# Mutating an antibody Fv against a FecR domain protein

Our target was a FecR protein domain-containing protein from Pseudomonadaceae.

Target sequence: MPEVIGLVRSVDGASRFINRGQVAPVRLGQALVVGAVLETDQGRLGLALNDGTRLVLGPDSRLRLAAFEFAPARRALGFRARLERGSLYLKGGELTRLAEAALRIDTADGQVTLDGAAGVLVRAGR

Starting Fv, numbered sequentially along each chain: VH: EVTLKESGPALVKPTQTLTLTCTFSGFSLSTSYDDFGWIRQPPGKALEWLANIDYKDYKDYNPSLKNRLTISKDTSKNQVVLTMTNMDPVDTATYYCARNFQRWFDVWGQGTMVTVSS VL: DIQMTQSPSSLSASVGDRVTITCLASEDIGNDLAWYQQKPGKAPKLLIYATAFLQSGVPSRFSGSGSGTDYTLTISSLQPEDFATYYCQQSWDTSLTFGGGTKVEIK

Folding the sequences together gives this model.
């Protein structure tokens, strides 16, 4: 029973939700879970995580949701994702306000960590 | 295909209240996770944001106009409505409704010109 | 309120030219920036969002860049259909603001 960590708030163009070997078109309101992969063609996906973190997956992009914990009372705070291709915009939510280095995006070229609420652009190689 | 269309009076007298309606086709407000806003443009001038309403019905207003503006949704009619009180000739503009995601407006109506004069 | 200052206010260019338009924010807006194109008598059209992401259906000759307070829209090879007014818009603040516009005219 995977816990829902966020949802899709914007869909433009064709995209896929890949989870546990199943591939489906992304729909507005699609629940996000750890282990899922999101993939865009020429459009985009707008995502909101449970802590208020906002993501926009740009065109020709592939994002793997690796880990998410948002339980401030237990001090379990973090989000990890891998941008395997394309571009990602992030704007931090409560995770980045409550904990340093709580958000980490991995790419083939290295890691990007976020502090604070500033919007950050991450690009993976071709 | 999503489309938006503004409707309302073309001419308003000073001090009157303006009511503008944005009607949607190609999707339903009752199931949408999109946000909607109103932007105006005086003739020959820049764009000015007026108001936004999110999918949970939270509202934000341009602070300089806050006491004069009300934004709302009517999901039964698939409409977003803007009300602006105490109209003045300086409020003469084309008024647009627009859909947004994260406050970036990706679908616009054609606009409706509102003239305020006696 | 965050003020958005566009420059130039107008420019003249020929088909094929590289055109650069700048937008300066009065404070750091964290890449929360969009660019719009508007032709006379028409509604604005979203070109670029999140500083650099191309809206679907927009030609790849359009690109955006910048960070902090300084942002740029570039048209790599101007086409006849690109003569229009361009606006930037910040969404960092709850009070959204637009730049004053840049009119791109045929030389």
């Amino acid at each position: 029973m995977p816990e829902v960590i966020g949802l899709v708030r914007s869909v433009d163009g064709a995209s896929r939700f890949i989870n546990r070997g199943q591939v489906a078109p992304v729909r507005l309101g699609q629940a996000l879970v750890v282990g899922a992969v999101l993939e865009t063609d020429q459009g985009r996906l707008g995502l909101a995580l449970n802590d208020g973190t906002r993501l926009v997956l740009g065109p020709d992009s592939r994002l793997r949701l690796a880990a998410f914990e948002f339980a401030p009372a237990r001090r379990a705070l973090g989000f990890r994702a891998r941008l395997e291709r394309g571009s990602l915009y992030l704007k931090g939510g409560e995770l980045t306000r409550l904990a340093e280095a709580a958000l980490r995006i991995d790419t083939a070229d290295g890691q990007v960590t976020l502090d604070g609420a500033a919007g950050v652009l991450v690009r993976a190689g071709r | 295909e999503v489309t938006l269309k503004e409707s309302g009076p073309a001419l308003v007298k000073p001090t009157q209240t303006l009511t503008l309606t944005c009607t949607f086709s190609g999707f339903s407000l009752s199931t949408s996770y999109d946000d909607f806003g109103w932007i105006r443009q005086p003739p020959g001038k820049a764009l000015e944001w007026l108001a936004n309403i999110d999918y949970k019905d939270y509202k934000d207003y341009n602070p300089s106009l806050k006491n004069r503006l009300t934004i709302s949704k009517d999901t039964s009619k698939n409409q977003v409505v803007l009300t602006m009180t105490n109209m003045d000739p300086v409020d003469t503009a084309t008024y647009y409704c627009a859909r947004n995601f994260q406050r970036w407006f990706d679908v616009w109506g054609q606009g409706t010109m509102v003239t305020v004069s006696s | 309120d965050i003020q958005m200052t566009q420059s130039p206010s107008s420019l003249s260019a020929s088909v094929g030219d590289r055109v650069t338009i700048t937008c300066l924010a009065s404070e750091d807006i964290g890449n929360d920036l969009a660019w719009y194109q508007q032709k006379p008598g028409k509604a604005p059209k979203l070109l670029i969002y999140a500083t650099a992401f191309l809206q679907s259906g927009v030609p790849s000759r359009f690109s955006g860049s910048g960070s902090g307070t300084d942002y740029t829209l570039t048209i790599s090879s101007l086409q006849p259909e690109d003569f229009a007014t361009y606006y930037c818009q910040q969404s960092w603040d709850t009070s959204l603001t637009f730049g004053g516009g840049t009119k791109v005219e045929i030389k």

All the structures were computed, and every change in binding reflects a model's assessment of the interface rather than a measurement.

## 1. Light Y49E

We begin with light Y49E, which was expected to be a much weaker binder than the starting design, our incumbent. This framework tyrosine had rested against target R44. Glutamate might seem a natural partner for arginine, but the mutant could not be placed reliably, suggesting that charge was no substitute for the ring.

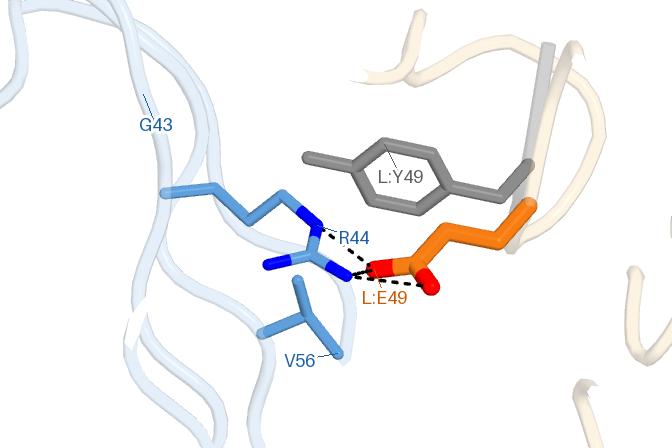
Light Y49E beside target G43, R44 and V56, with the old side chain gray, the new one orange and target residues blue. The close-ups each come from a single predicted structure, whose polar contacts are dashed; the text counts only contacts that most of the models share.

## 2. Heavy S32I, light N31E, light F53I

Together, heavy S32I, light N31E and light F53I were expected to give a far weaker binder. Heavy S32 had only grazed target L28, whereas light N31 had hydrogen-bonded to the backbone of target G119, and light F53 had nestled among target V56, G58, S87, L88, Y89 and L121. No dependable complex emerged, and we cannot apportion the blame.

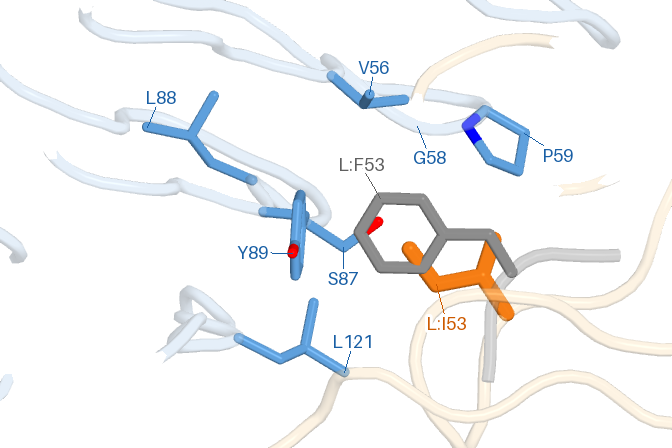
Light F53I among target V56, G58, Y89 and L121.

## 3. Light L54F

Light L54F, in CDR-L2, also led to the prediction of a much weaker binder. The leucine had merely brushed target P59, so the contacts don't explain why the binding mode became uncertain. Perhaps the bulkier ring disturbed the loop carrying light F53.

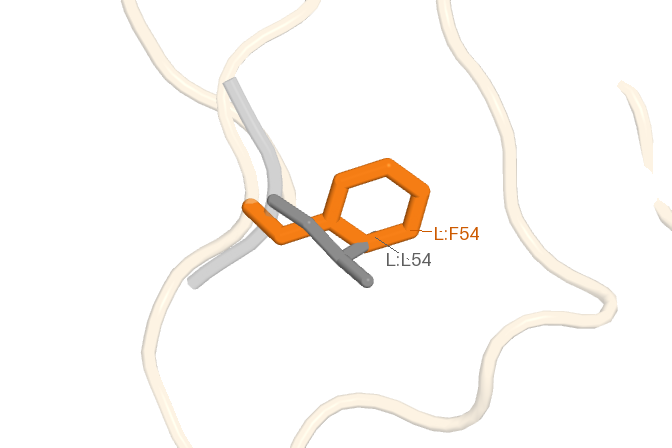
Light L54F, with no target residue near enough to draw.

## 4. Light Q55K

One residue along, light Q55K was expected to make a far weaker binder. The glutamine had hydrogen-bonded to target R44. Lysine cannot accept a hydrogen bond and would bring positive charge toward that arginine, a plausible explanation, although the mutant's structure was too uncertain to check.

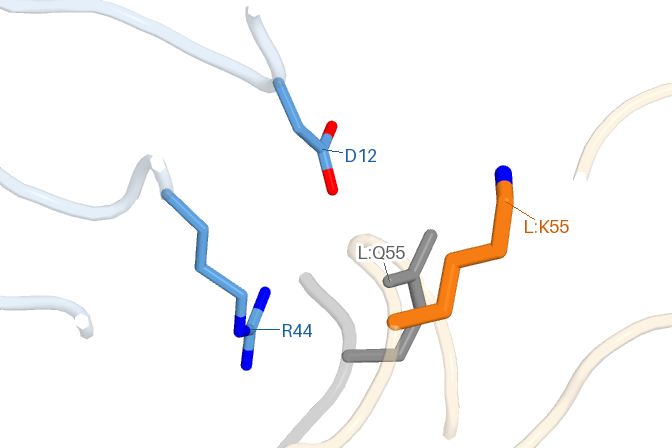
Light Q55K with target D12 and R44.

## 5. Heavy D106Y, light D32R, light F53Y

The mutant combining heavy D106Y, light D32R and light F53Y was expected to be a much weaker binder and had no convincing placement. Heavy D106 had formed a salt bridge with target R44, and light D32 with target K91. Removing one charge and reversing the other probably hurt, though the hydroxyl added at light 53 could have contributed.

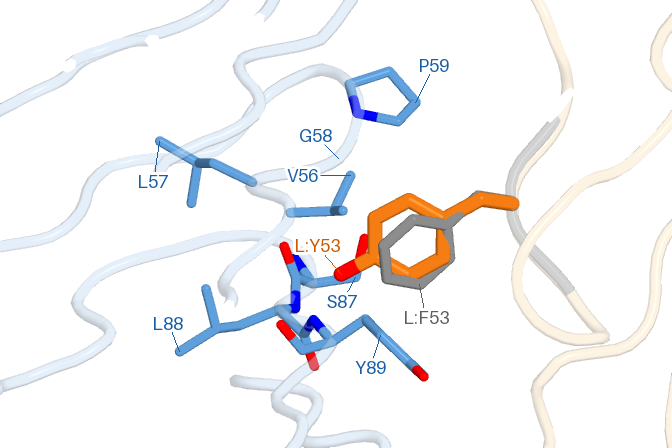
Light F53Y, overlaid on the incumbent's pose, with target V56, G58, S87 and Y89.

## 6. Heavy F101D

With heavy F101D, in CDR-H3, the expectation was a far weaker binder. The phenylalanine had lain against target S10 and R44, and the aspartate's contacts could not be assigned. As at light 49, an acid apparently could not replace an aromatic surface beside this arginine.

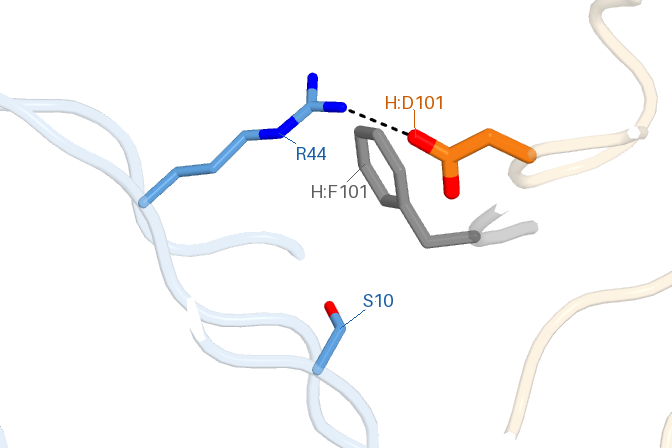
Heavy F101D next to target S10 and R44.

## 7. Heavy Q102Y, light Y49R, light W92Y

Next came heavy Q102Y, light Y49R and light W92Y, jointly expected to yield a much weaker binder. Heavy Q102 had touched target R54 and hydrogen-bonded to the backbone of target L55, while light W92 had covered target K91, A117 and A118. Arginine at light 49 may have repelled target R44, but simultaneous mutations and an unreliable structure left the cause open.

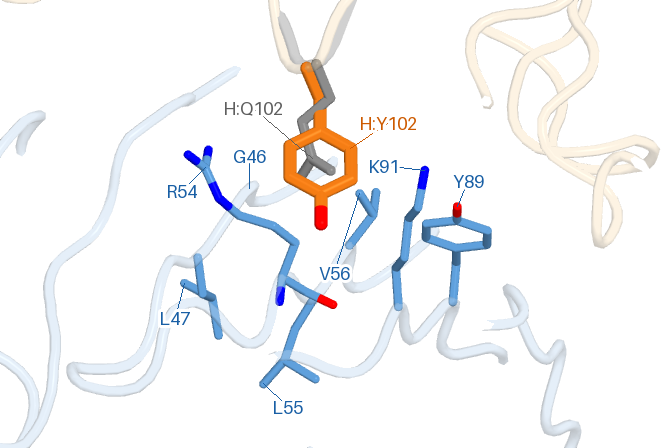
Heavy Q102Y, overlaid on the incumbent's pose, with target R54, L55, Y89 and K91.

## 8. Light F53Q

Light F53Q alone was expected to produce a far weaker binder. Without this CDR-L2 ring, the model found no trustworthy arrangement. A flexible, polar glutamine was presumably a poor match for the largely hydrophobic patch around target V56, Y89 and L121.

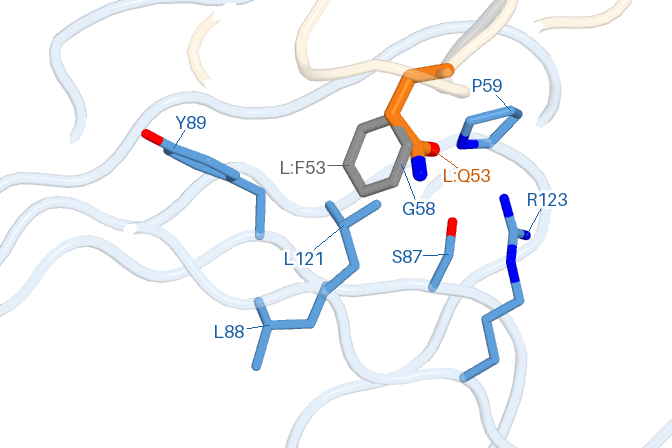
Light F53Q, overlaid on the incumbent's pose, with target S87, L88, Y89 and L121.

## 9. Heavy F101I, light N31Y, light F53W

For heavy F101I, light N31Y and light F53W, the prediction was a much weaker binder with an uncertain orientation. This mutant removed a ring from beside target S10 and R44 and enlarged side chains that had touched target L121. Either lost packing or crowding could have been responsible.

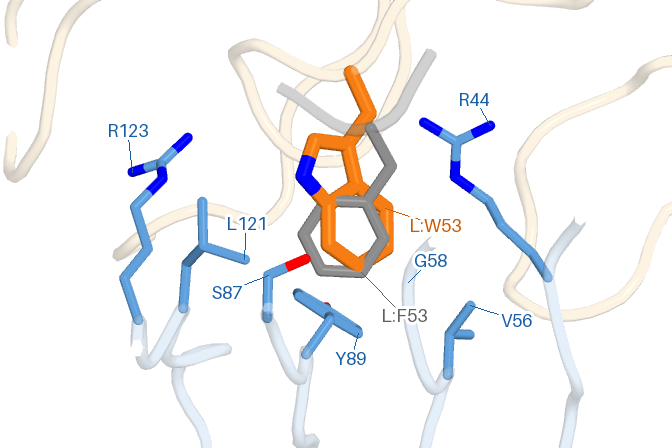
Light F53W amid target V56, S87, Y89 and L121.

## 10. Heavy F101Y

Heavy F101Y added just a hydroxyl, and the mutant was expected to be a far weaker binder. No clear arrangement replaced the original packing against target S10 and R44. Alongside the aspartate and isoleucine mutants, this suggested a site sensitive to both polarity and shape.

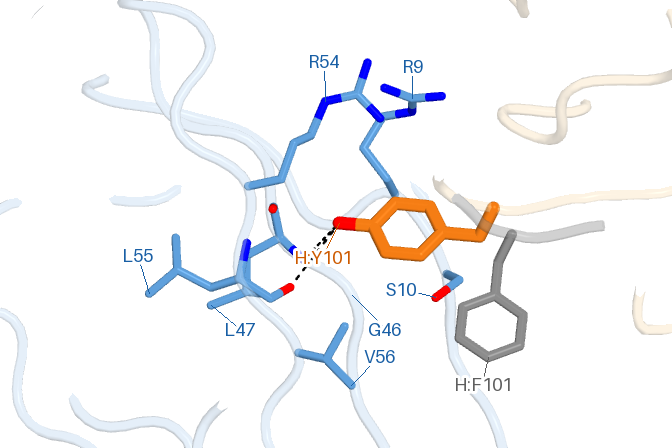
Heavy F101Y with target S10, G46, L47, R54 and V56.

## 11. Heavy T31Y, heavy R103L, light S56H

Heavy T31Y, heavy R103L and light S56H were together expected to make a stronger binder, which became the incumbent. Light S56 had hydrogen-bonded to target D12; the larger histidine instead lay against target D12, Q42 and G43. Heavy Y31 gained a glancing contact with target L28, while heavy 103 had no consistent target contact before or after. The histidine's broader packing may have helped, but no mutant isolated it.

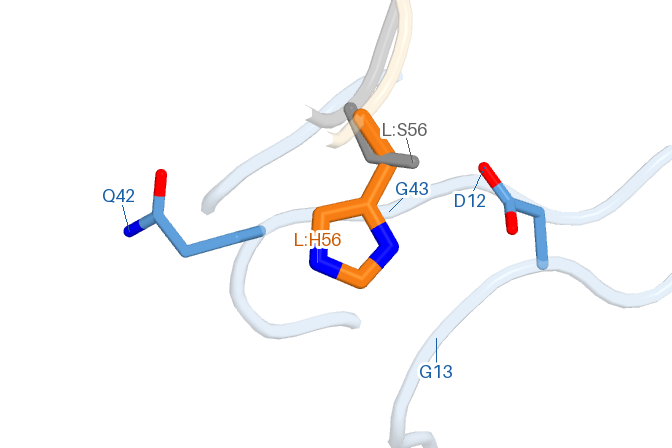
Light S56H beside target D12, G13, Q42 and G43.

## 12. Heavy Y58R

Adding heavy Y58R, in CDR-H2, was expected to give a stronger binder, and the mutation was carried forward. The tyrosine had made no lasting target contact, and the arginine sat near target R54. Like charges should repel, so the contacts don't explain this gain.

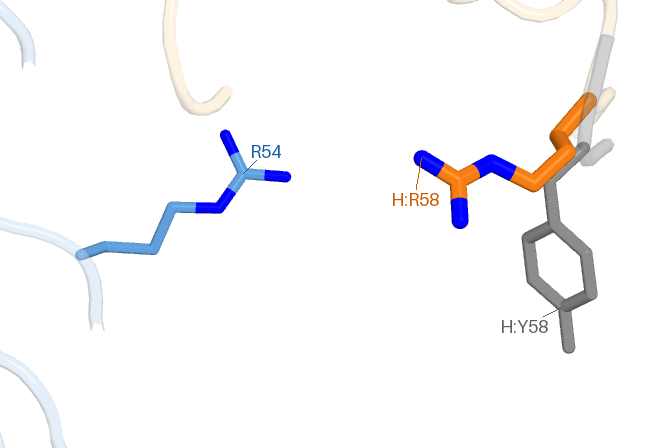
Heavy Y58R and target R54.

## 13. Heavy F101V, heavy D106N, light D32L

With heavy F101V, heavy D106N and light D32L, the Fv was expected to be a much weaker binder than the incumbent. Heavy F101 had touched target S10, heavy D106 had paired with target R44, and light D32 had paired with target K91 while hydrogen-bonding to target Y89. The new contacts were unclear, but neutral side chains cannot form salt bridges, a likely cost alongside the lost ring.

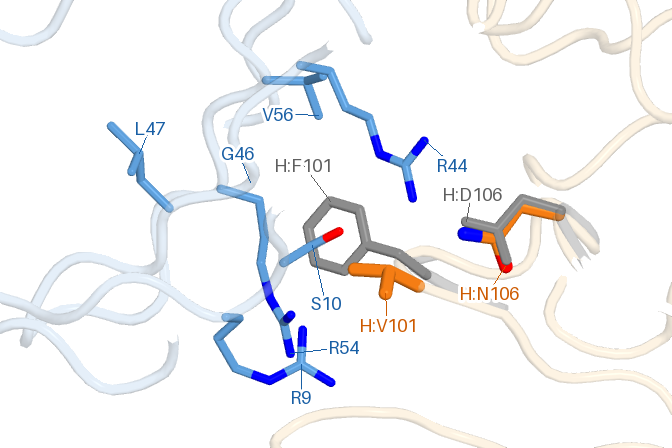
Heavy F101V and D106N, overlaid on the incumbent's pose, with target S10, R44 and V56.

## 14. Light W92Y

Light W92Y, in CDR-L3, was expected to be a stronger binder and took over as incumbent. Tyrosine kept the backbone hydrogen bond to target K91 and the contact with target A118, but gave up packing against target K91 and A117. Nearby, light N31 gained contact with target Y89, while light G30 lost its backbone hydrogen bond to target G119. Perhaps the smaller ring let CDR-L1 settle differently. Recall that mutant 7 also contained this mutation: a poor combination need not condemn each member.

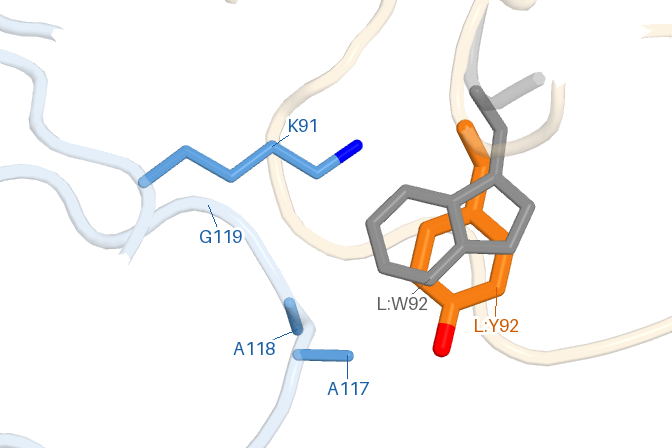
Light W92Y with target K91, A117, A118 and G119.

## 15. Heavy Y33V

Heavy Y33V, in CDR-H1, was expected to be about as strong a binder as the incumbent and was not kept. Valine preserved the backbone hydrogen bond to target R9 and packing against target R9 and L28, but lost target L7 and G29. Elsewhere, heavy Q102 reached target Y89 and light H56 hydrogen-bonded to target D12. Those gains may have compensated, or the ring's extra reach may have mattered little.

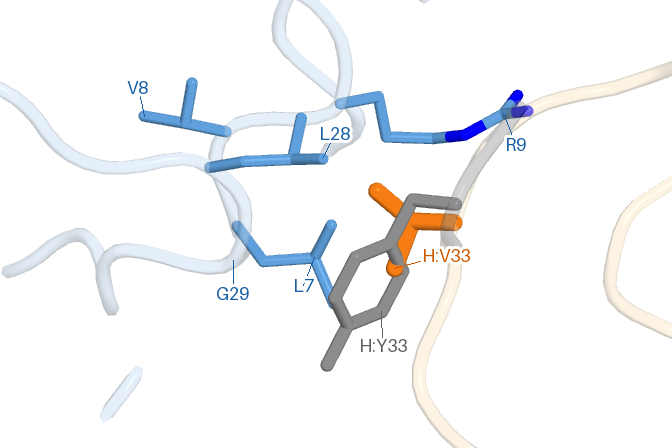
Heavy Y33V with target L7, R9, L28 and G29.

## What this target wants from a binder

The best design was mutant 14, carrying heavy T31Y, Y58R and R103L with light S56H and W92Y. It was expected to be a far stronger binder than the start, with a confidently modelled interface.

Final sequence: VH: EVTLKESGPALVKPTQTLTLTCTFSGFSLSYSYDDFGWIRQPPGKALEWLANIDYKDRKDYNPSLKNRLTISKDTSKNQVVLTMTNMDPVDTATYYCARNFQLWFDVWGQGTMVTVSS VL: DIQMTQSPSSLSASVGDRVTITCLASEDIGNDLAWYQQKPGKAPKLLIYATAFLQHGVPSRFSGSGSGTDYTLTISSLQPEDFATYYCQQSYDTSLTFGGGTKVEIK

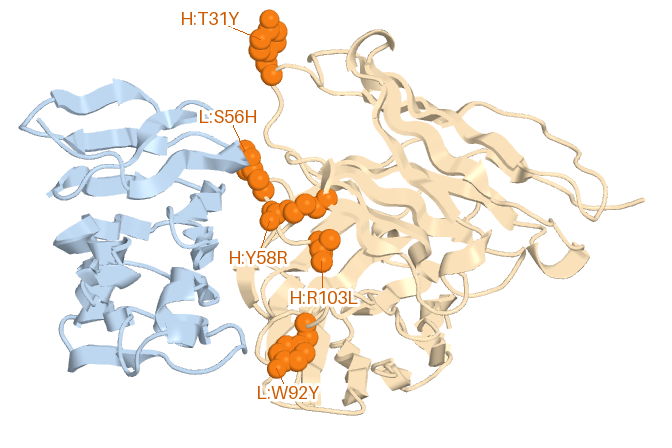
The final complex, with the target pale blue, the binder pale orange and side chains differing from the start as orange spheres.

So what should we take away? First, the predictions favored particular rings against the target's strands: light F53 on the patch around target V56, Y89 and L121, and light Y49 and heavy F101 against target R44.

Second, they favored designs that kept partners for the target's positive charges: acidic heavy D106 and polar light Q55 for target R44, and acidic light D32 for target K91. Those acids were only mutated in combinations, and the pairing of heavy D35 with target R9 went untested.

Third, there was more freedom near the target's loops. Tyrosine was preferred at light 92, histidine at light 56 belonged to a favorable combination, and valine sufficed at heavy 33. Arginine was also favored at heavy 58, for no evident reason.

Finally, the predictions argued against trading the central rings for acidic or polar side chains, placing lysine at light 55 beside target R44, or assuming that modest changes such as heavy F101Y and light L54F would be harmless.